Biochemist: The target is UPF0102 protein ENR17_00985 from Bacteroidota, and the binder is a 68-residue minibinder.
Target sequence: MPSNLETGKQGEQIATEFLEAKGWRIAERNWRAGRGEIDLIAWAEERLLVFVEVKTRAGDGFGGPEEAVDARKQDIMARTAGAYMEHIGYDWEIRFDIVAVLLKGDKVLEIRHVEDAFFPM
Starting binder: NPLIRAAKGRLESYPDEKEKAKQALKDGKISKEEYDKRIEDLQGKFANVAAVYARLLREDAIRKALNQ

The predicted pose of the binder on its target:
Amino acid sequence: MPSNLETGKQGEQIATEFLEAKGWRIAERNWRAGRGEIDLIAWAEERLLVFVEVKTRAGDGFGGPEEAVDARKQDIMARTAGAYMEHIGYDWEIRFDIVAVLLKGDKVLEIRHVEDAFFPM
Amino acid sequence: NPLIRAAKGRLESYPDEKEKAKQALKDGKISKEEYDKRIEDLQGKFANVAAVYARLLREDAIRKALNQ
């Protein structure tokens, strides 16, 4: 069975392709600043920058509602997103999304895209 | 703080999203039930981002007062 690291990398690649198929432009993968990392940073529109958390699960179904991003993770993501915005000189609209990928082996069973999933506190 | 401007921008986007839902209902593209759900979701998101925006403004004001 693939490791959690291998499953997570597979899930991130699948999420990348999924968003690109929607016409989004992927700006960064695994972008880091300080203690934080953002899985995907993408342009949904010219002036809409989206920070994406990728949730990857192996199995035969999602367990109920999409996993929430807890408050500590949200705080780290907010700081990391702010650092990225300063890095590229961007101060327009942003959004935080979740892309959940369900795998069974190397087969993609389901992709769920939760737009505007949270705004970090 | 870029998050302050970003939060404001997000708040300002919700009227457009509400108008899109209204138009979809008028055009018969969604049911009244789906429309009501979308409006409820937008209201909840607006309330959350408004609270974050207010907090960020308070923290920024306190920080500026302590510095100068």
């Amino acid at each position: 069975m693939p490791s959690n690291l291998e499953t997570g990398k597979q899930g991130e690649q699948i999420a990348t392709e999924f968003l690109e198929a929607k016409g989004w432009r992927i700006a960064e993968r695994n972008w880091r600043a300080g203690r934080g990392e953002i899985d995907l940073i993408a342009w949904a529109e010219e002036r809409l920058l989206v920070f994406v958390e990728v949730k990857t699960r192996a199995g035969d179904g999602f367990g109920g509602p999409e996993e929430a991003v807890d408050a500590r993770k949200q705080d780290i993501m907010a700081r990391t997103a702010g650092a990225y915005m300063e890095h590229i000189g961007y101060d327009w609209e942003i959004r935080f999304d979740i892309v959940a990928v369900l795998l069974k082996g190397d087969k993609v069973l389901e992709i769920r895209h939760v737009e505007d999933a949270f705004f970090p506190m | 703080n870029p998050l302050i401007r970003a939060a404001k921008g997000r708040l300002e986007s919700y009227p457009d999203e509400k108008e899109k839902a209204k138009q979809a209902l008028k055009d018969g593209k969604i049911s009244k039930e789906e429309y009501d759900k979308r409006i409820e979701d937008l209201q909840g998101k607006f309330a959350n981002v408004a609270a974050v925006y207010a907090r960020l403004l308070r923290e920024d004001a306190i920080r500026k007062a302590l510095n100068q």

Structural biologist: Everything we discuss is computed, not measured: the structures are predictions, and each change in binding reflects how a structure prediction model rates that variant's interface.

Biochemist: Suppose isoleucine in place of Ala6 and histidine in place of Arg10 were introduced together into helix 1 of the binder. What would happen to its binding? I can't say what either old residue touches, because the starting design has no reliably predicted placement on the target.

Structural biologist: It would probably weaken. The variant has no trustworthy placement either, so contacts can't explain the drop, and the two mutations can't be separated. The starting design remains the parent.

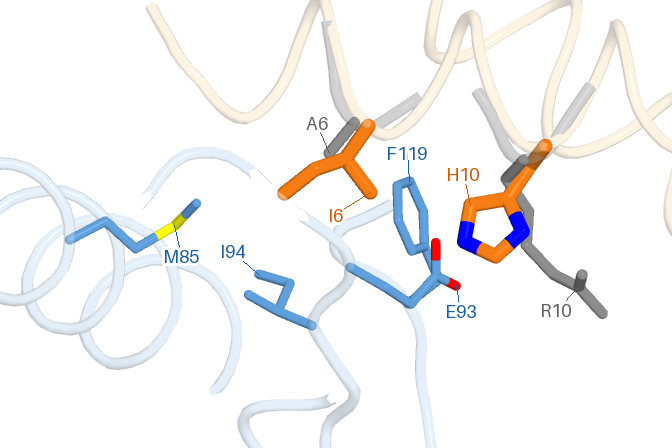
Isoleucine in place of Ala6 and histidine in place of Arg10, with the old binder (gray) laid onto the new pose (orange) and target residues Met85, Glu93, Ile94 and Phe119 in blue. The close-ups each come from a single predicted structure, whose polar contacts are dashed; only those that persist from model to model count as bonds in the text.

Biochemist: Take position 10 by itself, then. Should methionine in place of Arg10 be avoided? It swaps a long, positively charged side chain for an uncharged, greasy one, and the parent's contacts there are still undefined.

Structural biologist: In this parent, yes; predicted binding drops. Losing the positive charge may matter, but without a dependable pose that is only a guess. Arg10 stays.

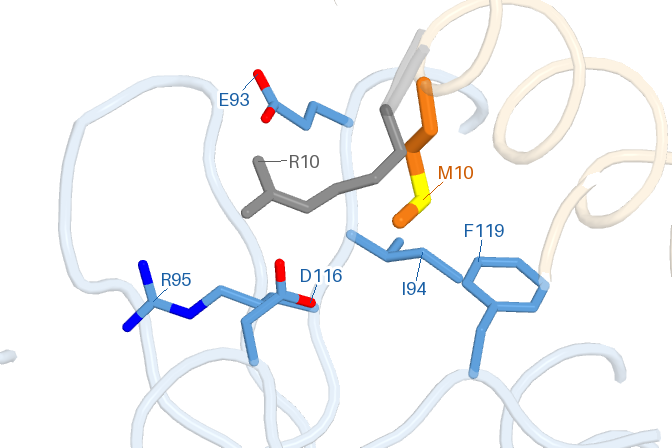
Methionine in place of Arg10, near target residues Glu93, Ile94, Arg95, Asp116 and Phe119.

Biochemist: Where does the variant with lysine in place of Glu12 stand relative to the parent? This one reverses a charge on helix 1, again with no reliable contacts to describe beforehand.

Structural biologist: About level with the parent, by prediction. The placement is still uncertain, so the model offers no contact that would show what the new charge does. The mutation is not carried forward.

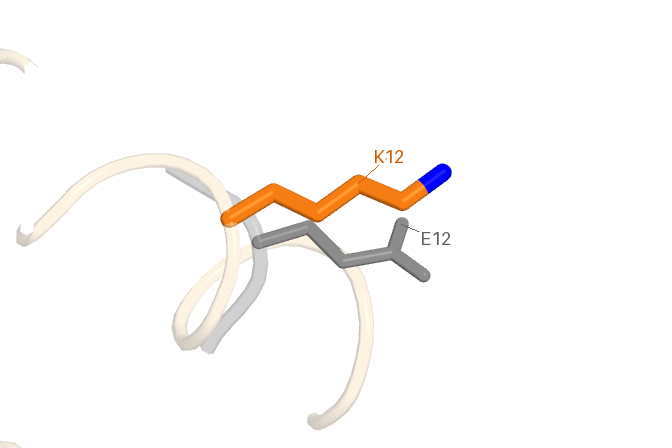
Lysine in place of Glu12, with no target residue close enough to be drawn.

Biochemist: Next, a pair on helix 1: lysine in place of Arg5 and tyrosine in place of Ser13. The old residues' contacts are unknown. Is binding to the target diminished in this variant?

Structural biologist: No, it is predicted to be enhanced, and the pose becomes well defined. Lys5 lies against the target's Asp91 and forms a salt bridge with it, while Tyr13 only grazes the target's Glu93. Opposite charges suit each other at Asp91, though Arg5 was also positive, so charge alone can't explain the gain. Nor can we divide the credit between the two. Both are carried forward, giving a new parent.

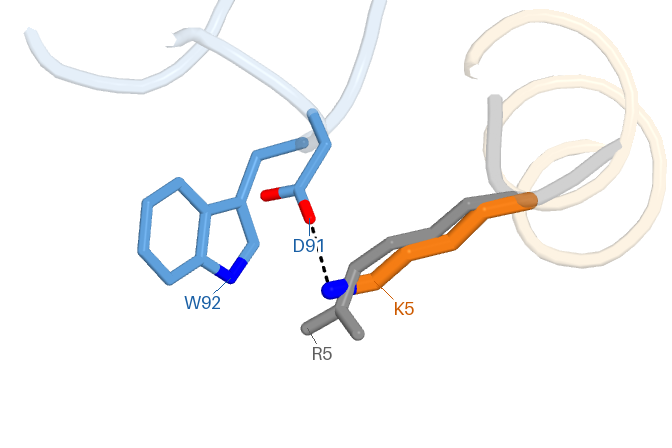
Lysine in place of Arg5, near target residues Asp91 and Trp92.

Biochemist: With a pose in hand, I can describe what is at stake. Arg10 forms salt bridges with the target's Glu93 and Asp116 and lies against Phe119. Glu59, on helix 2, has no steady target contact. I'm tempted to drop the variant with methionine at both positions. Would that mean missing a better binder?

Structural biologist: No, drop it; predicted binding falls sharply and the defined pose is lost. Methionine can't form Arg10's salt bridges, which is a plausible cause, but this step alone doesn't rule out a contribution from position 59. The parent stands.

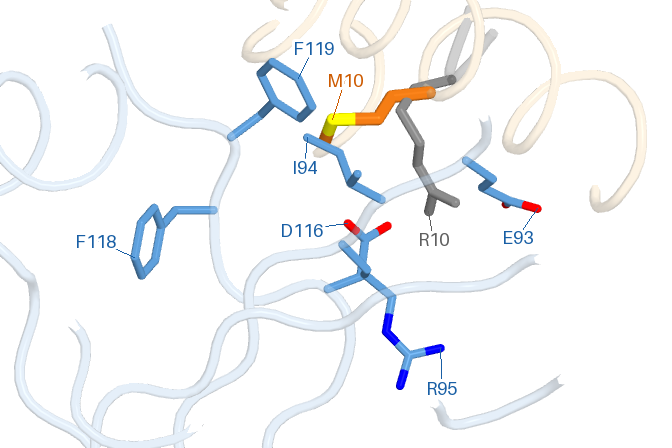
Methionine in place of Arg10, laid onto the earlier design's pose, with target residues Glu93, Ile94, Arg95, Asp116, Phe118 and Phe119.

Biochemist: Moving to helix 2: Asn48 makes slight contact with the target's Phe119, and Val52 nestles against Phe119, Pro120 and Met121. Suppose glutamine replaced Asn48 and alanine replaced Val52. What would happen to binding?

Structural biologist: Probably little change at all. The Gln48 side chain hydrogen-bonds to the backbone of Phe119, while the smaller Ala52 keeps only its contact with Phe119. The new polar contact may offset the lost greasy ones, though the pair was only tested together. The parent keeps Asn48 and Val52.

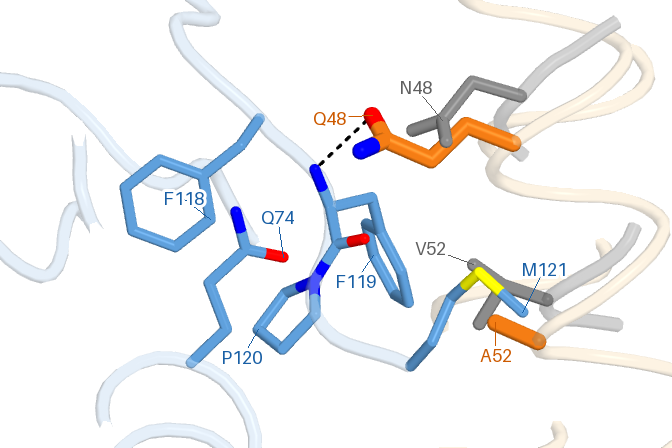
Alanine in place of Val52 and glutamine in place of Asn48, near target residues Gln74, Phe118, Phe119, Pro120 and Met121.

Biochemist: Now go bigger at the same two places, with tyrosine for Asn48 and isoleucine for Val52. The old contacts are those I just listed. Should this pair be avoided?

Structural biologist: Yes, predicted binding drops a long way, and no reliable pose survives. Both side chains are larger than the ones they replace, so crowding against the target's 119–121 loop is a reasonable inference. Which one does the harm is unresolved. The parent is unchanged.

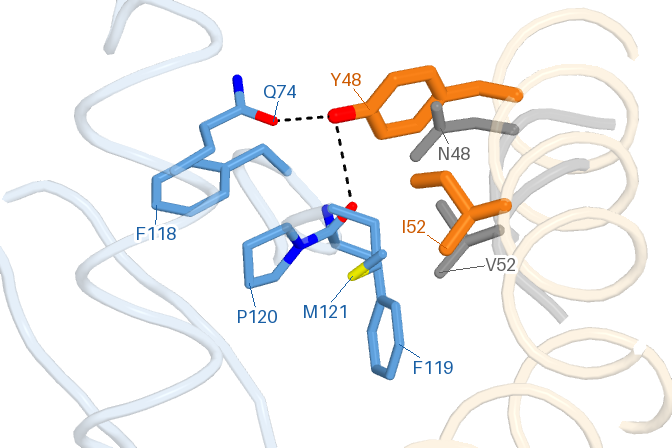
Isoleucine in place of Val52 and tyrosine in place of Asn48, near target residues Gln74, Phe118, Phe119, Pro120 and Met121.

Biochemist: Back to position 10, with methionine in place of Arg10 and nothing else altered. The arginine still has its salt bridges to the target's Glu93 and Asp116 and its contact with Phe119. Where does this variant stand relative to the parent?

Structural biologist: Far behind it, by prediction, and the defined pose disappears. This isolates the mutation: in this parent, exchanging Arg10 for methionine is enough to cause a large loss. The likely reason is that an uncharged side chain can't pair with two acidic target residues. Arg10 stays.

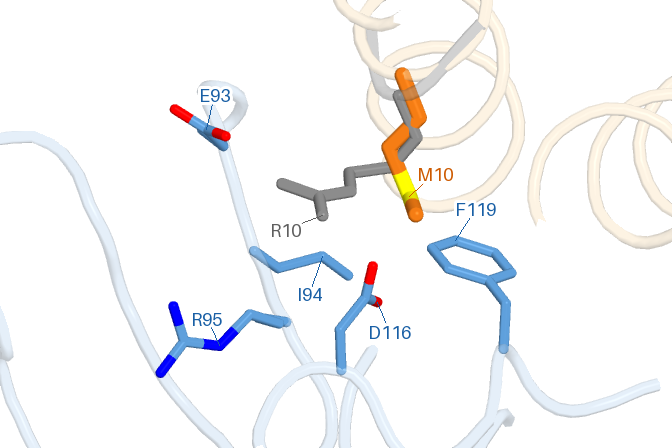
Methionine in place of Arg10, laid onto the earlier design's pose, with target residues Glu93, Ile94, Arg95, Asp116 and Phe119.

Biochemist: What if the positive charge is kept? Put lysine in place of Arg10, and add aspartate in place of Asn48, which has only that slight contact with Phe119. Is binding diminished?

Structural biologist: Yes, greatly diminished in the prediction, with no dependable pose. Asp48 brings a negative charge close to an interface that already includes the target's Asp116, which may be unfavorable. Lysine may also be a poor stand-in for arginine here; the pair doesn't tell us which matters. Neither is kept.

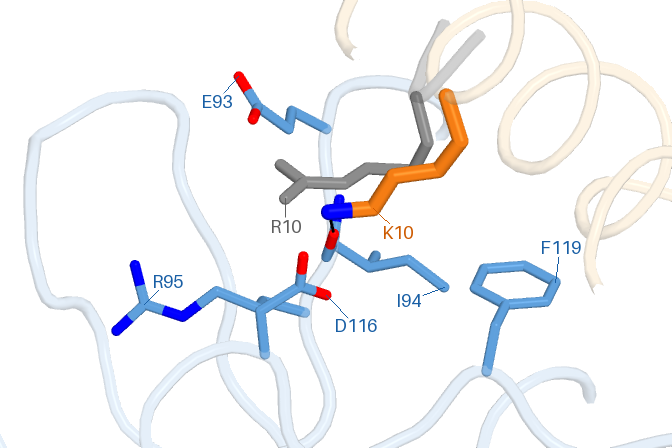
Lysine in place of Arg10, near target residues Glu93, Ile94, Arg95, Asp116 and Phe119.

Biochemist: At the start of helix 1, Pro2 rests against the target's Gly82, Met85 and Glu86, all on a target helix. I'm tempted to drop leucine in place of Pro2. Would that mean missing a better binder?

Structural biologist: No, drop it; predicted binding declines. Leu2 still touches Met85 and Glu86 but loses Gly82, and on helix 2 the binder's Lys45 loses its contact with the target's Asp116. Leucine's bulkier, more flexible side chain may fit less well beside Gly82. Pro2 stays.

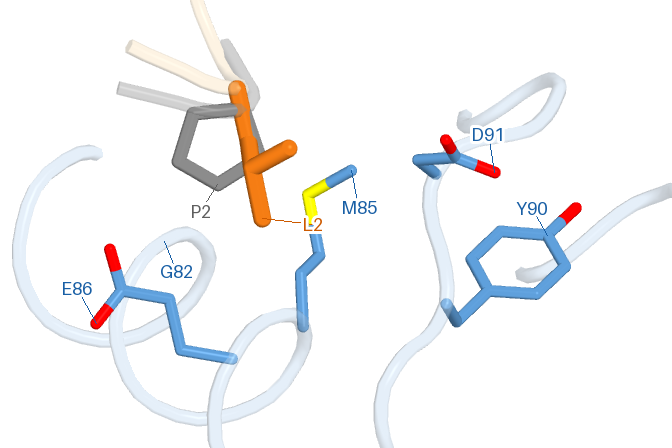
Leucine in place of Pro2, near target residues Gly82, Met85, Glu86, Tyr90 and Asp91.

Biochemist: Suppose that same leucine came with methionine in place of Lys5, the residue in a salt bridge with the target's Asp91. What would happen to binding?

Structural biologist: It would probably weaken, and the pose is no longer reliable. Methionine can't replace the salt bridge to Asp91, a likely handicap. But leucine at position 2 is already unfavorable alone, so the methionine's own effect isn't isolated. The parent keeps Pro2 and Lys5.

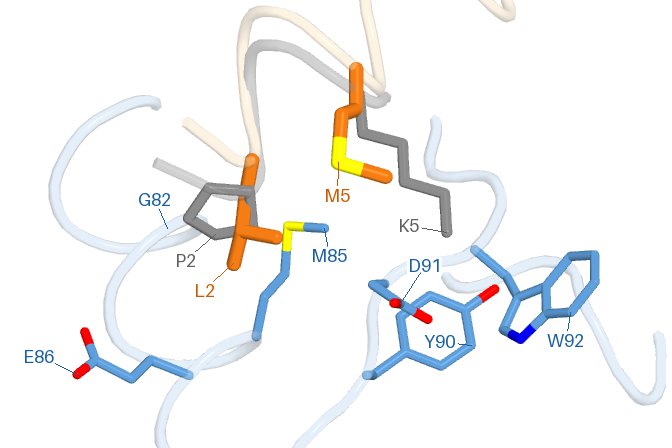
Leucine in place of Pro2 and methionine in place of Lys5, near target residues Gly82, Met85, Glu86, Tyr90, Asp91 and Trp92.

Biochemist: Then histidine in place of Pro2, together with methionine in place of Arg10. Pro2 sits against Gly82, Met85 and Glu86; Arg10 pairs with Glu93 and Asp116 and touches Phe119. Should the combination be avoided?

Structural biologist: Yes, predicted binding falls steeply and the confident pose goes with it. The methionine alone has already produced a large loss in this parent, again plausibly through the missing charge, so this tells us little about histidine. Neither is carried forward.

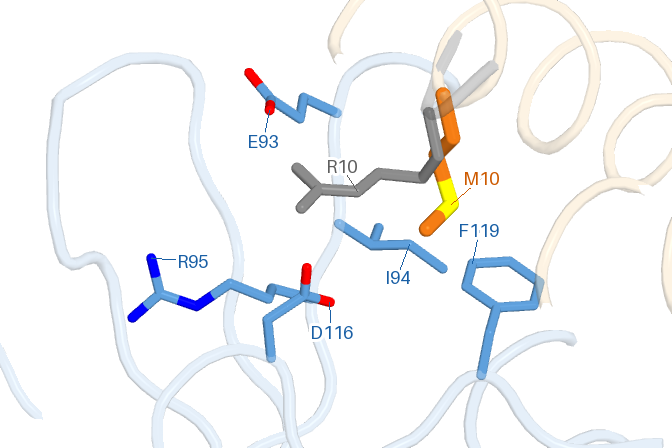
Methionine in place of Arg10, laid onto the earlier design's pose, with target residues Glu93, Ile94, Arg95, Asp116 and Phe119.

Biochemist: One more shape at position 2: isoleucine in place of Pro2, with the same three target neighbors at risk. Where does it stand relative to the parent?

Structural biologist: Behind it, by prediction. Ile2 keeps Met85 and Glu86 and picks up Asp91, yet loses Gly82, just as leucine did. Perhaps proline's compact ring suits the spot beside Gly82 better than a branched greasy chain. Pro2 remains.

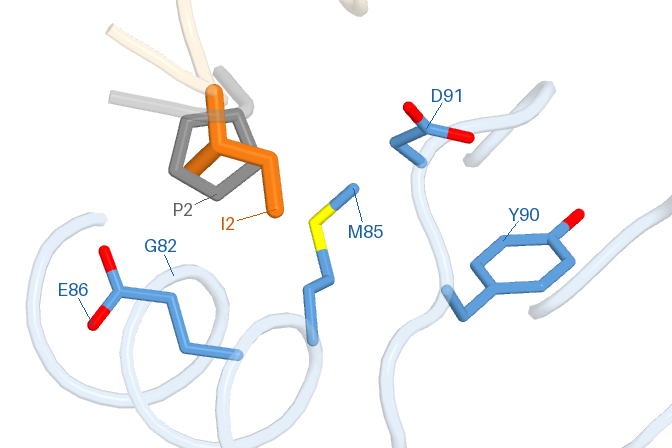
Isoleucine in place of Pro2, near target residues Gly82, Met85, Glu86, Tyr90 and Asp91.

Biochemist: Further along helix 1, Asp16 has no steady contact with the target. Is binding diminished when serine takes its place?

Structural biologist: No, it is predicted to be enhanced. Ser16 makes no steady contact either, so the contacts don't explain the gain. Removing a negative charge near an acidic stretch of target might help, but that is tentative. Ser16 joins Lys5 and Tyr13 in the new parent.

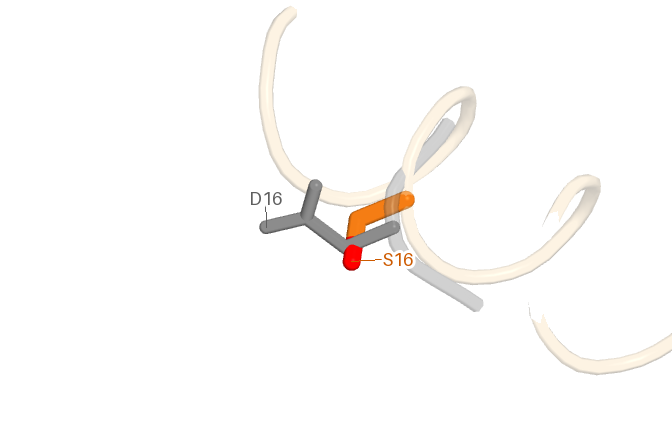
Serine in place of Asp16, with no target residue close enough to be drawn.

Biochemist: In this parent, Arg10 still pairs with the target's Glu93 and Asp116 and touches Phe119, while Val52 contacts Phe119 and Met121. I'm tempted to drop the variant with methionine for Arg10 and isoleucine for Val52. Would I miss a better binder?

Structural biologist: No, drop it; a large predicted loss, and the pose is no longer dependable. Losing arginine's charge is again a likely contributor, but isoleucine's share can't be judged from this pair. The parent stands.

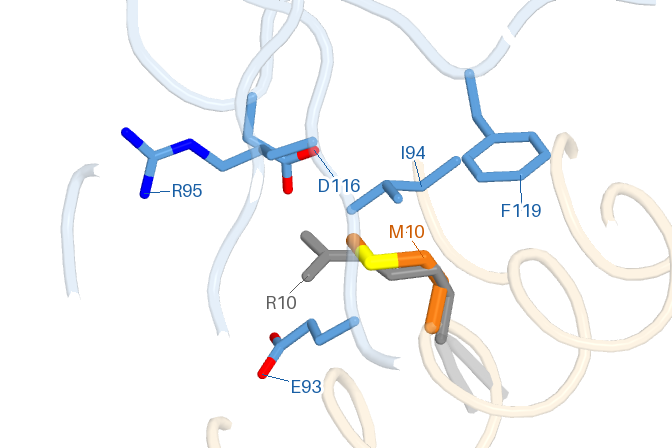
Methionine in place of Arg10, laid onto the earlier design's pose, with target residues Glu93, Ile94, Arg95, Asp116 and Phe119.

Biochemist: Suppose two acidic residues on helix 1 were both made basic: lysine in place of Glu12 and arginine in place of Glu17. Neither glutamate has a steady target contact. What would happen to binding?

Structural biologist: It would likely improve. The Lys12 side chain hydrogen-bonds to the backbone of the target's Asp91 and lies against Trp92, and Arg17 forms a salt bridge with Glu45 on a target strand. The whole pose shifts too: Pro2 and Leu3 now meet the target's Arg79, and Lys5 reaches Met85. Basic side chains plausibly suit this acidic surface better than glutamates, though the two can't be credited separately. Both are carried forward.

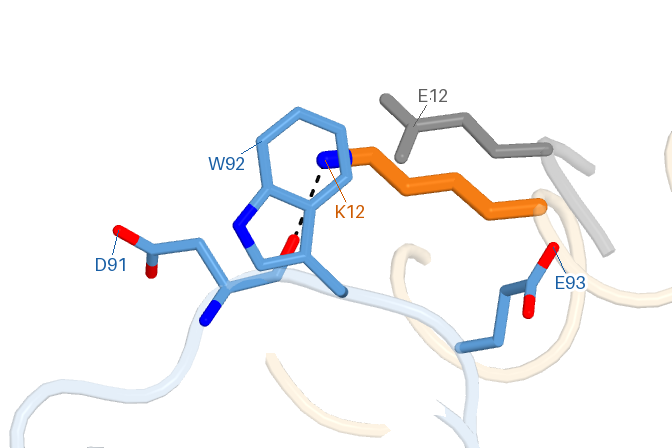
Lysine in place of Glu12, with the old binder laid onto the new pose and target residues Asp91, Trp92 and Glu93.

Biochemist: Away from the interface, Ile30 sits in the binder's loop with no steady target contact. Should valine in place of Ile30 be avoided?

Structural biologist: Yes, predicted binding drops. Val30 doesn't touch the target either, but elsewhere Tyr13 loses a hydrogen bond to the target's Arg95 and Tyr14 loses one to Asp116, while Arg10 gains contact with Ile94. The smaller side chain may subtly alter how the binder holds its shape; that is an inference. Ile30 stays.

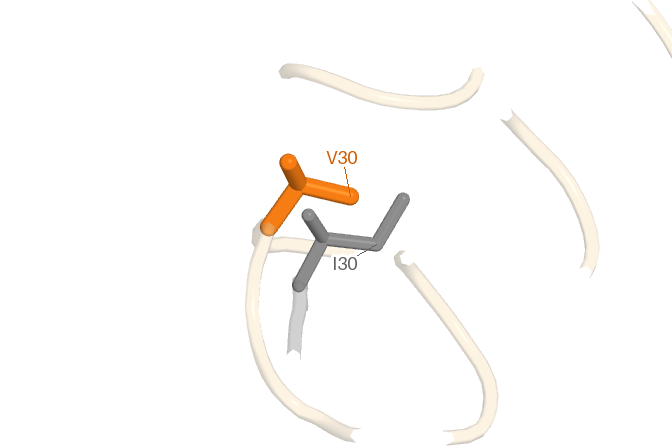
Valine in place of Ile30, with no target residue close enough to be drawn.

Biochemist: Since the pose shifted, Asn48 has no steady target contact. Where does tyrosine in place of Asn48, on its own, stand relative to the parent?

Structural biologist: Behind it, by prediction. Tyr48 only skims Phe119. Pro15 and Ser16 gain contact with the target's Trp92, and Arg17 gains a salt bridge with Glu93, but Lys5 loses its salt bridge with Asp91, Lys12 its hydrogen bond there, and Leu3 its contact with Ala78. The bulky ring may push the binder out of its preferred placement. Asn48 stays.

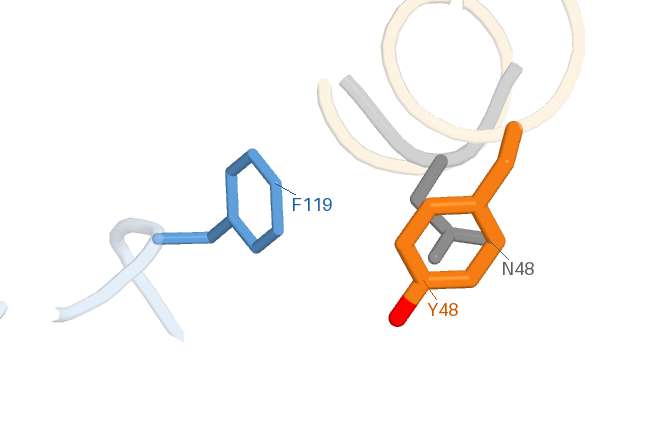
Tyrosine in place of Asn48, near target residue Phe119.

Biochemist: Now methionine in place of Arg10, in the current parent. Here the arginine has a salt bridge with the target's Asp116 and touches Phe119, but no longer pairs with Glu93. Is binding diminished?

Structural biologist: No, this time it is predicted to be enhanced. Met10 settles against Ile94, Phe96 and Phe119, and Tyr14 gains contact with Asp116, though Tyr13 loses its hydrogen bond to Arg95. With one fewer salt bridge to give up in the shifted pose, a greasy side chain among greasy neighbors may now be the better trade. Met10 is carried forward.

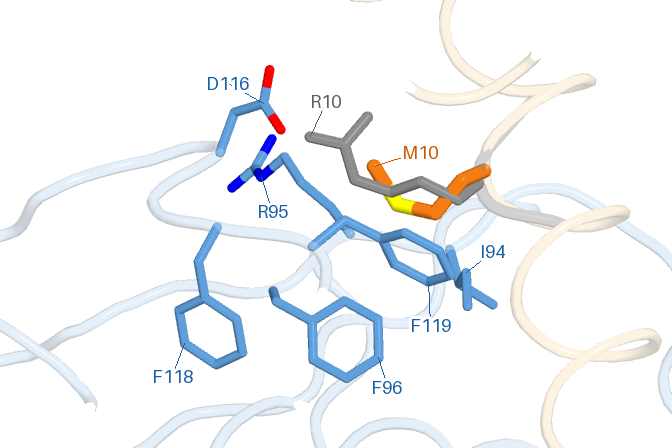
Methionine in place of Arg10, near target residues Ile94, Arg95, Phe96, Asp116, Phe118 and Phe119.

Biochemist: Which design is best overall, and how does it compare with the start?

Structural biologist: This last one, with Lys5, Met10, Lys12, Tyr13, Ser16 and Arg17. It is predicted to bind far better than the starting design, through a confidently modelled interface.
Final binder: NPLIKAAKGMLKYYPSRKEKAKQALKDGKISKEEYDKRIEDLQGKFANVAAVYARLLREDAIRKALNQ

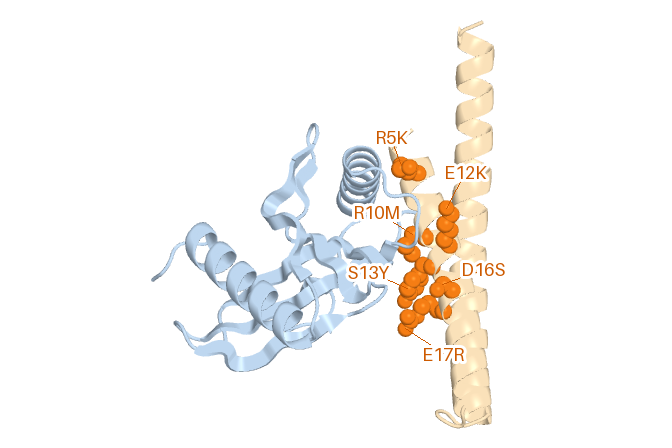
The whole final complex, with the target in pale blue, the binder in pale orange, and the side chains that differ from the start as orange spheres.

Biochemist: So what does this target want from a binder?

Structural biologist: The predictions favor a helix 1 that carries most of the interface, with basic side chains facing the target's acids. Lys5 pairs with Asp91, Arg17 and Lys20 with Glu45, and Lys12 reaches the Asp91 backbone and Trp92. Lys12 showed no clear benefit alone in the starting design; its gain came alongside Arg17.

Position 10 depends on context. Arginine is favored while it bridges both Glu93 and Asp116; once the pose shifts, methionine is favored against Ile94, Phe96 and Phe119. A mutation that fails in one parent can deserve another look after the pose changes.

At position 2, keep the compact proline beside Gly82 and Arg79: leucine and isoleucine each weaken predicted binding alone. Tyr13 sits against Leu48 and Arg95, and Tyr14 hydrogen-bonds to Asp116, so aromatic residues with a polar end fit there. Serine is favored over aspartate at 16, where it finally hydrogen-bonds to Glu93.

Helix 2 plays a supporting part: Lys45 pairs with Asp116, Val49 and Val52 give small greasy contacts to Phe119 and Met121, and the Arg55 side chain hydrogen-bonds to Met121's backbone. Avoid tyrosine at 48. Isoleucine at 52 and aspartate at 48 remain unproven, having appeared only in pairs that failed. Finally, leave Ile30 alone: even a residue that never touches the target can matter to the predicted fit.